A glutamate on a surface helix of the target, a glyoxalase-like domain-containing protein from Actinomycetes, lies within reach of both contacting helices of the starting minibinder. From this acidic end, the site runs past exposed valines to a leucine and a lysine. Structures and outcomes here, including every statement about binding, are computational predictions rather than measurements.

Target sequence: MNELDPVPALRQVVLDATDARALAEFYRRLLGLTYRDGDQPGGAAEDRAEDAAEDGAEDTADWLVLRNPGGAQLAFQRVDRLPEASWPDADPVPQQLHLDMTVASVEELDVQHVRVLKLGGRLLSDRGDDPEEPLRVYADPAGHPFCIFVAA

Starting binder, 72 residues: NMSPQEREQDQLIKYYAIKGIHRLLYNLYGVTDEEEVKEALSGWTVDELEALLIKLHPMWKEMKAREERERQ

The two are predicted to dock like this:
Amino acid sequence: MNELDPVPALRQVVLDATDARALAEFYRRLLGLTYRDGDQPGGAAEDRAEDAAEDGAEDTADWLVLRNPGGAQLAFQRVDRLPEASWPDADPVPQQLHLDMTVASVEELDVQHVRVLKLGGRLLSDRGDDPEEPLRVYADPAGHPFCIFVAA
Amino acid sequence: NMSPQEREQDQLIKYYAIKGIHRLLYNLYGVTDEEEVKEALSGWTVDELEALLIKLHPMWKEMKAREERERQ
């Protein structure tokens, strides 16, 4: 920490979604993260979650947080309307921000590709065979672009 | 009743799962014939293919880790 020049801490990246719970669940499963206390579906009780599947069907949470030990958290803010980014095209809805994620090998890139697609992501660009930087770009369920690539 | 979009996604998942399985089988056992792998797995569900990927990947990681230890 810089003791002489105080700076604010980067607490989280906030992602908008029309269904904040659905988007939070996508990243929770993909990244193996955990909810902030109190943000779990149905009040976090497993027994209540089973019984509350019917009661929790319309989860309308406005704000959810996934903890990310060692880094900035992910937060999810419900909005009434969200046009999808048109990446790679700038018009009509240019991407302004996206998440980058890394894996250690092309073999893991293949595993995560299947996981992303099964969890509800869509492939936008496939450079998985690039010998310099194997990389894929996806849209998450809310339409936000994100990348997974092999880090050297 | 799966929508057209869901069927398309399902087929896409299977395509990439099989390609990833072939890469792992090549690395683990020297399996070169991708078309043979595709034929052998053609009836498998997305869940079965994902389970195979998840099973094979740590086997490959363990093989690589063992090779590193033996080189030292």

The glutamate is target Glu107, and the far end is formed by target Leu117 and Lys118. Binder helices 1 and 3 lie across this stretch. Each design is built on and compared with the template, the best design so far, and all substitutions are in the binder.

The first design, p.Leu12Ser, is a far poorer predicted binder. In the template, Leu12 of helix 1 rests against target Leu117. Serine is small and polar and would cover little of that leucine, a plausible cause, although the variant yields no reliable bound arrangement to inspect.

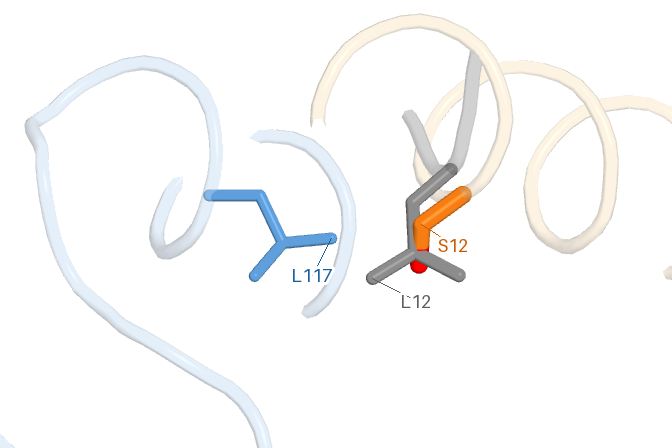
The p.Leu12Ser substitution beside target Leu117, with the old side chain in gray, the new one in orange and the target in blue. Here and below, any dashes link polar atoms that lie close in one sampled model; only those that persist from model to model count as bonds in the text.

With p.Leu53His, in helix 3, computed binding goes down. Leu53 lies across target Val111 and Val114, whereas histidine touches Asp110 and Val111 and leaves Val114. A polar ring is probably a weaker match for these valines than an aliphatic side chain.

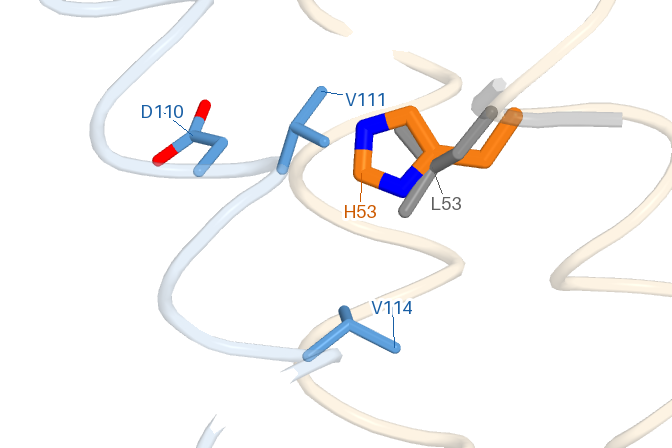
The p.Leu53His substitution with target Asp110, Val111 and Val114.

Next comes p.Leu12Asp/p.Asp47Trp, and computed binding drops steeply. Aspartate puts a charge where Leu12 met target Leu117, and tryptophan cannot make the salt bridge from Asp47, in helix 3, to target Lys118. The complex is not placed with confidence, and either substitution could be responsible.

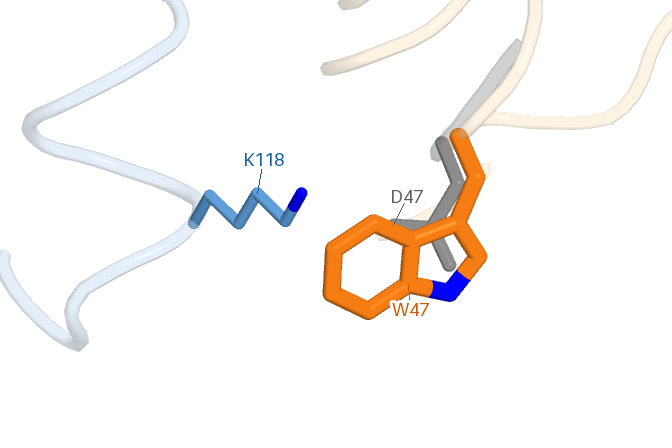
The p.Asp47Trp substitution near target Lys118.

The design p.Leu24Trp/p.Asp47Ser is a much poorer predicted binder, with no dependable binding mode. Leu24, in helix 1, sits against target Glu107, where tryptophan may be too bulky. Serine removes the charge that paired with target Lys118. The two effects cannot be separated.

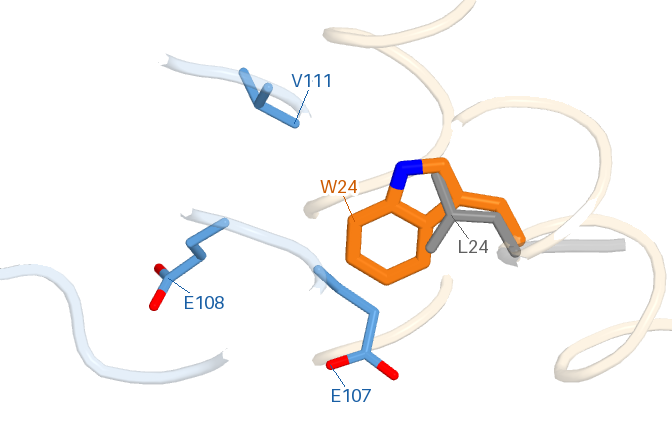
The p.Leu24Trp substitution with target Glu107, Glu108 and Val111.

For p.Asn27Val, computed binding falls. Asn27, in helix 1, hydrogen-bonds to target Glu107; valine has no side-chain donor and only grazes it. Binder Tyr16 gains contact with target Leu117, and binder Ala17 with Val114, without making up the difference. A nonpolar, β-branched residue may suit neither the nearby carboxylate nor the helix.

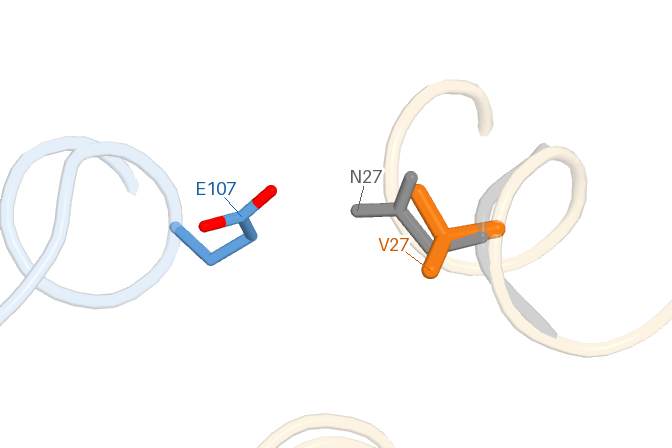
The p.Asn27Val substitution beside target Glu107.

With p.Trp60Phe, in helix 3, computed binding goes up, and this design becomes the template. Tryptophan touches target Ser105 and Glu107, while phenylalanine keeps only Glu107. Binder Tyr16 shifts from target Leu123 to Leu117, and binder Gln9 loses its hydrogen bond to the Gly121 backbone. The smaller ring may fit more easily, but the contacts offer no clear explanation.

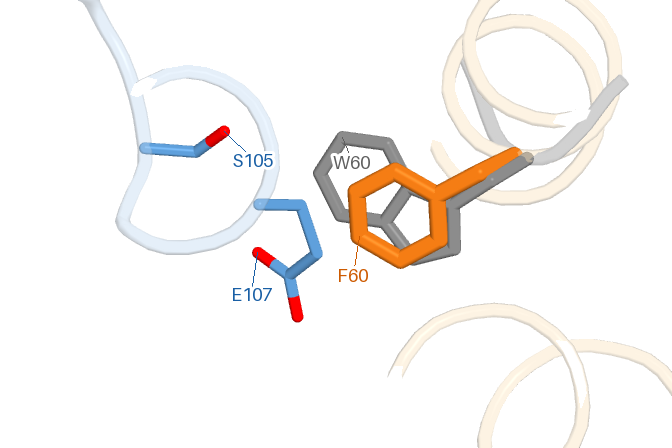
The p.Trp60Phe substitution with target Ser105 and Glu107.

The pair p.Arg23His/p.Glu50Leu makes a poorer predicted binder. Arg23, in helix 1, lies against target Val106 and Glu107 and forms a salt bridge with Asp110. The shorter histidine reaches only Glu107, hydrogen-bonding to it while binder Asn27 ceases to. In helix 3, Leu50 keeps the contacts of Glu50 with target Val114 and Lys118 and adds Arg115, but gives up the salt bridge to Lys118. Either lost charge pair may contribute.

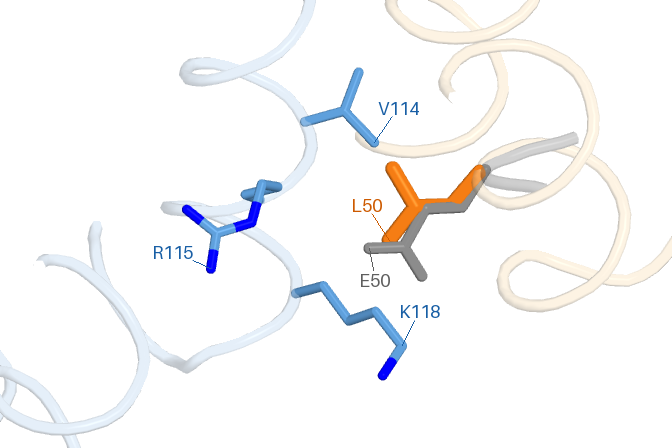
The p.Glu50Leu substitution with target Val114, Arg115 and Lys118.

After p.Ile13Leu, in helix 1, computed binding goes down. Both isomers contact target Leu117 and Lys118. Elsewhere, binder Val46 loses touch with Lys118, and binder Arg23 gains a salt bridge to target Asp129. With the partners of position 13 unchanged, the cause may lie in the finer fit of the side chain.

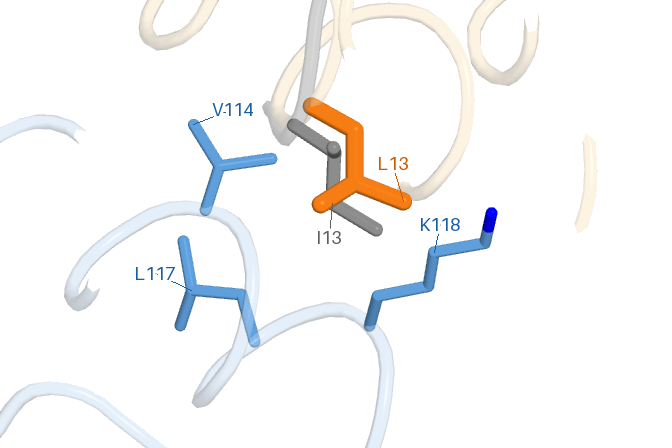
The p.Ile13Leu substitution with target Val114, Leu117 and Lys118.

The design p.Gln9Phe/p.Phe60Ala is a far poorer predicted binder. Gln9, in helix 1, hydrogen-bonds to the backbone of target Leu117, which phenylalanine cannot do and hardly approaches. Ala60 is too short to stay against target Glu107. Both ends of the interface lose a hold, so the share of each substitution is unknown.

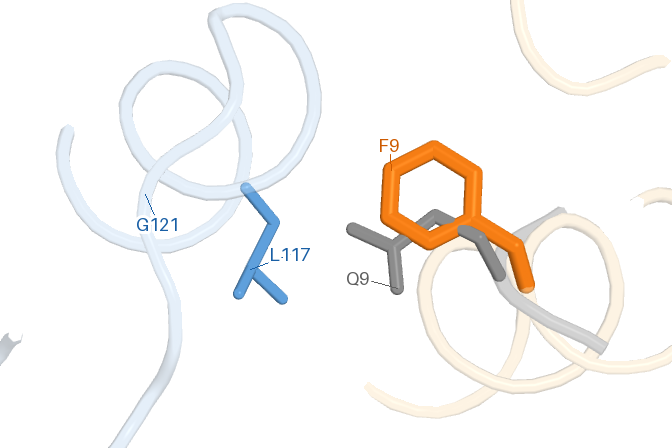
The p.Gln9Phe substitution near target Leu117 and Gly121.

With p.Glu50Gln/p.His57Phe, computed binding rises, and both substitutions enter the template. Gln50 stays against target Val114 and Lys118, replacing the salt bridge with a hydrogen bond. Phe57, in helix 3, meets the same target residues as histidine: Glu107, Glu108 and Val111. Binder Tyr16 moves from target Leu117 back to Leu123 and hydrogen-bonds to Asp126. A nonpolar ring may cover the valine and the glutamate stems better, though neither substitution is tested alone.

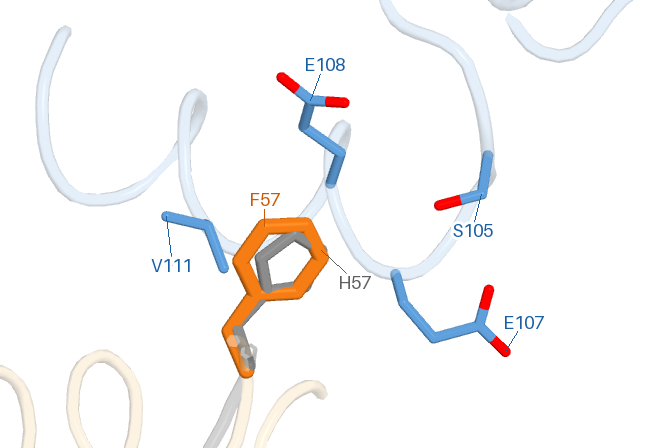
The p.His57Phe substitution with target Ser105, Glu107, Glu108 and Val111.

The design p.Val46Ala is a better predicted binder and takes over as the template. Val46, in helix 3, leans on target Lys118, whereas alanine makes no persistent contact with the target. No new interaction accounts for the gain. Alanine may favor the helix or leave the lysine more room.

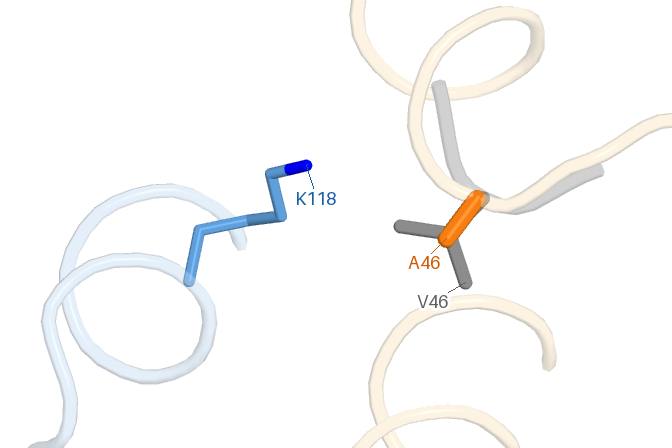
The p.Val46Ala substitution near target Lys118.

Under p.Arg23Glu, computed binding declines. The salt bridge to target Asp110 and the contact with Val106 disappear, and a negative charge now sits close to both Glu107 and Asp110. Binder Tyr16 also trades target Leu123 for Leu117. Repulsion in place of attraction is the likely explanation.

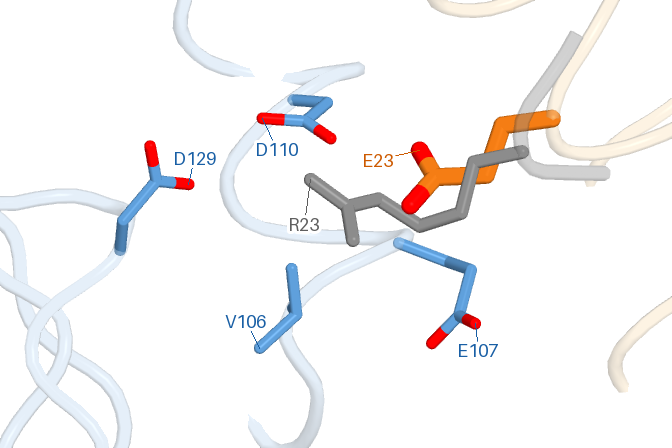
The p.Arg23Glu substitution with target Val106, Glu107, Asp110 and Asp129.

For p.Ile13Phe, computed binding goes down sharply. The ring keeps target Leu117 and Lys118 and adds Val114, but binder Gln9 loses the hydrogen bonds it makes in this template to the Leu117 and Gly121 backbone. Extra bulk may push this end of helix 1 away. Together with the leucine result, this suggests a space sensitive to both size and shape.

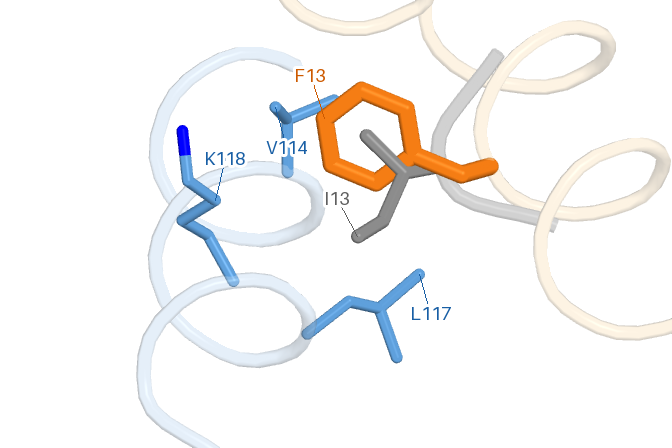
The p.Ile13Phe substitution with target Val114, Leu117 and Lys118.

The combination p.Leu24Met/p.Asp47Gln gives a much poorer predicted binder. Methionine still rests on target Glu107, while neutral Gln47 only brushes Lys118 and the salt bridge is gone. That loss is the more visible suspect, and it fits the tryptophan and serine variants at position 47, but each of these designs carries a second substitution.

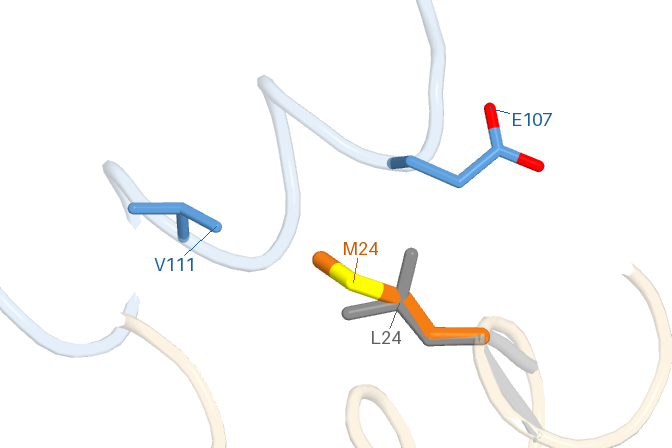
The p.Leu24Met substitution with target Glu107 and Val111.

With p.Asn27Arg, computed binding is essentially unchanged, and the template keeps asparagine. The hydrogen bond to target Glu107 becomes a salt bridge. The cost of desolvating and ordering a long charged side chain may cancel the added attraction.

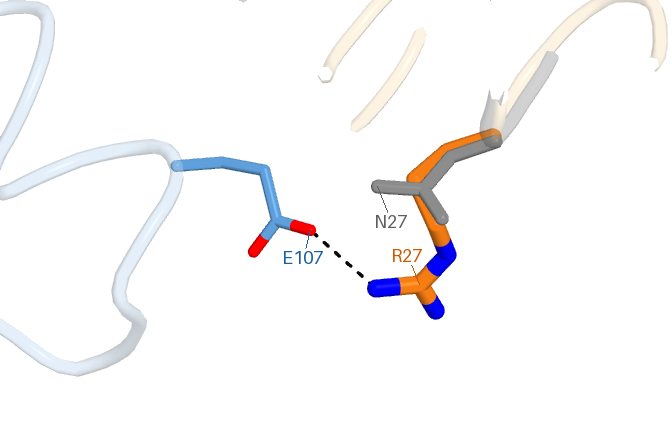
The p.Asn27Arg substitution beside target Glu107.

The design p.Tyr16Phe/p.Arg23Lys is a poorer predicted binder. Tyr16, in helix 1, contacts target His113 and Leu123; without the hydroxyl, the ring retains only His113. Lys23 preserves the salt bridge to target Asp110 and the contact with Glu107 but misses Val106, and binder Asn27 loses its hydrogen bond to Glu107. Keeping the ring and the charge is not enough, though the decline cannot be assigned to one substitution.

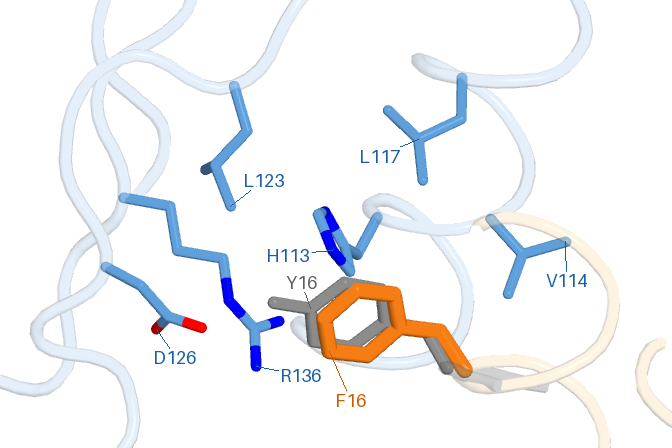
The p.Tyr16Phe substitution with target His113, Val114, Leu117, Leu123, Asp126 and Arg136.

After p.Asn27Lys, computed binding stays about level, and the template stands. Lysine makes only glancing contact with target Glu107, so the asparagine hydrogen bond appears dispensable. The valine result may therefore owe more to that residue's nonpolar, branched character than to the missing bond.

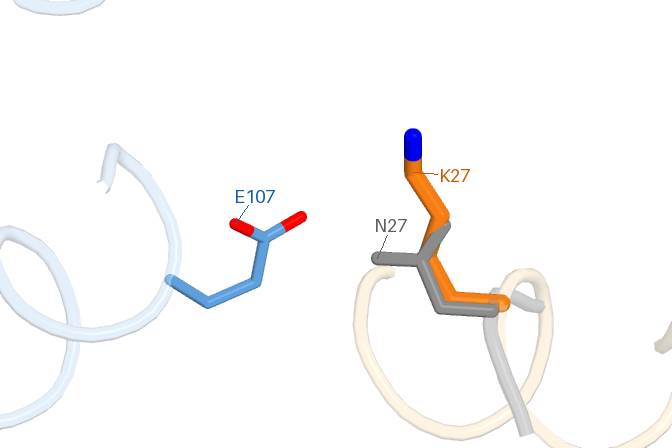
The p.Asn27Lys substitution beside target Glu107.

The best design overall carries p.Val46Ala/p.Glu50Gln/p.His57Phe/p.Trp60Phe, all in helix 3. It is a far better predicted binder than the starting design, and its interface is modelled with confidence.

Final binder sequence: NMSPQEREQDQLIKYYAIKGIHRLLYNLYGVTDEEEVKEALSGWTADELQALLIKLFPMFKEMKAREERERQ

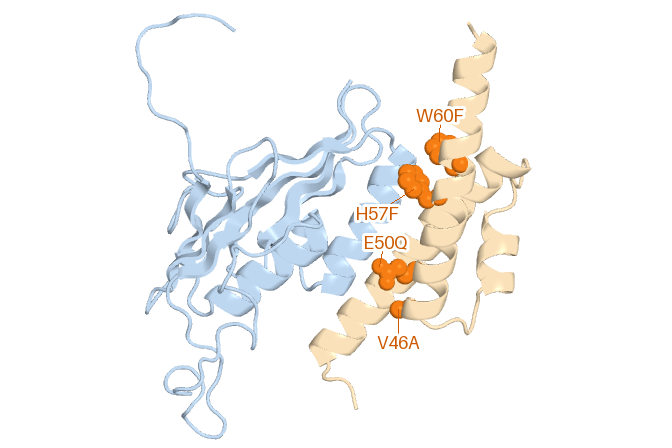
The whole final complex, with the target in pale blue, the binder in pale orange and the side chains that differ from the start as orange spheres.

At the acidic end of this target, the predictions favor binder Arg23, which pairs with target Asp110 and reaches Val106, with Leu24, Phe57 and Phe60 gathered around target Glu107. Position 27 accepts asparagine, arginine or lysine. In the middle, they favor aliphatic Leu53 over target Val111 and Val114, and the best design keeps Tyr16 against target His113 and Leu123.

At the other end, they favor Ile13 against target Leu117 and Lys118, a small residue at 46, and leucine at 12, even though it is not among the final contacts. Gln9 hydrogen-bonding to the target backbone, Asp47 pairing with target Lys118 and Gln50 lying alongside that lysine belong to the best arrangement, although none is substituted alone. The predictions argue against small polar residues at 12, leucine or phenylalanine at 13, a negative charge at 23, valine at 27 and histidine at 53, and they advise caution in removing the negative charge at 47.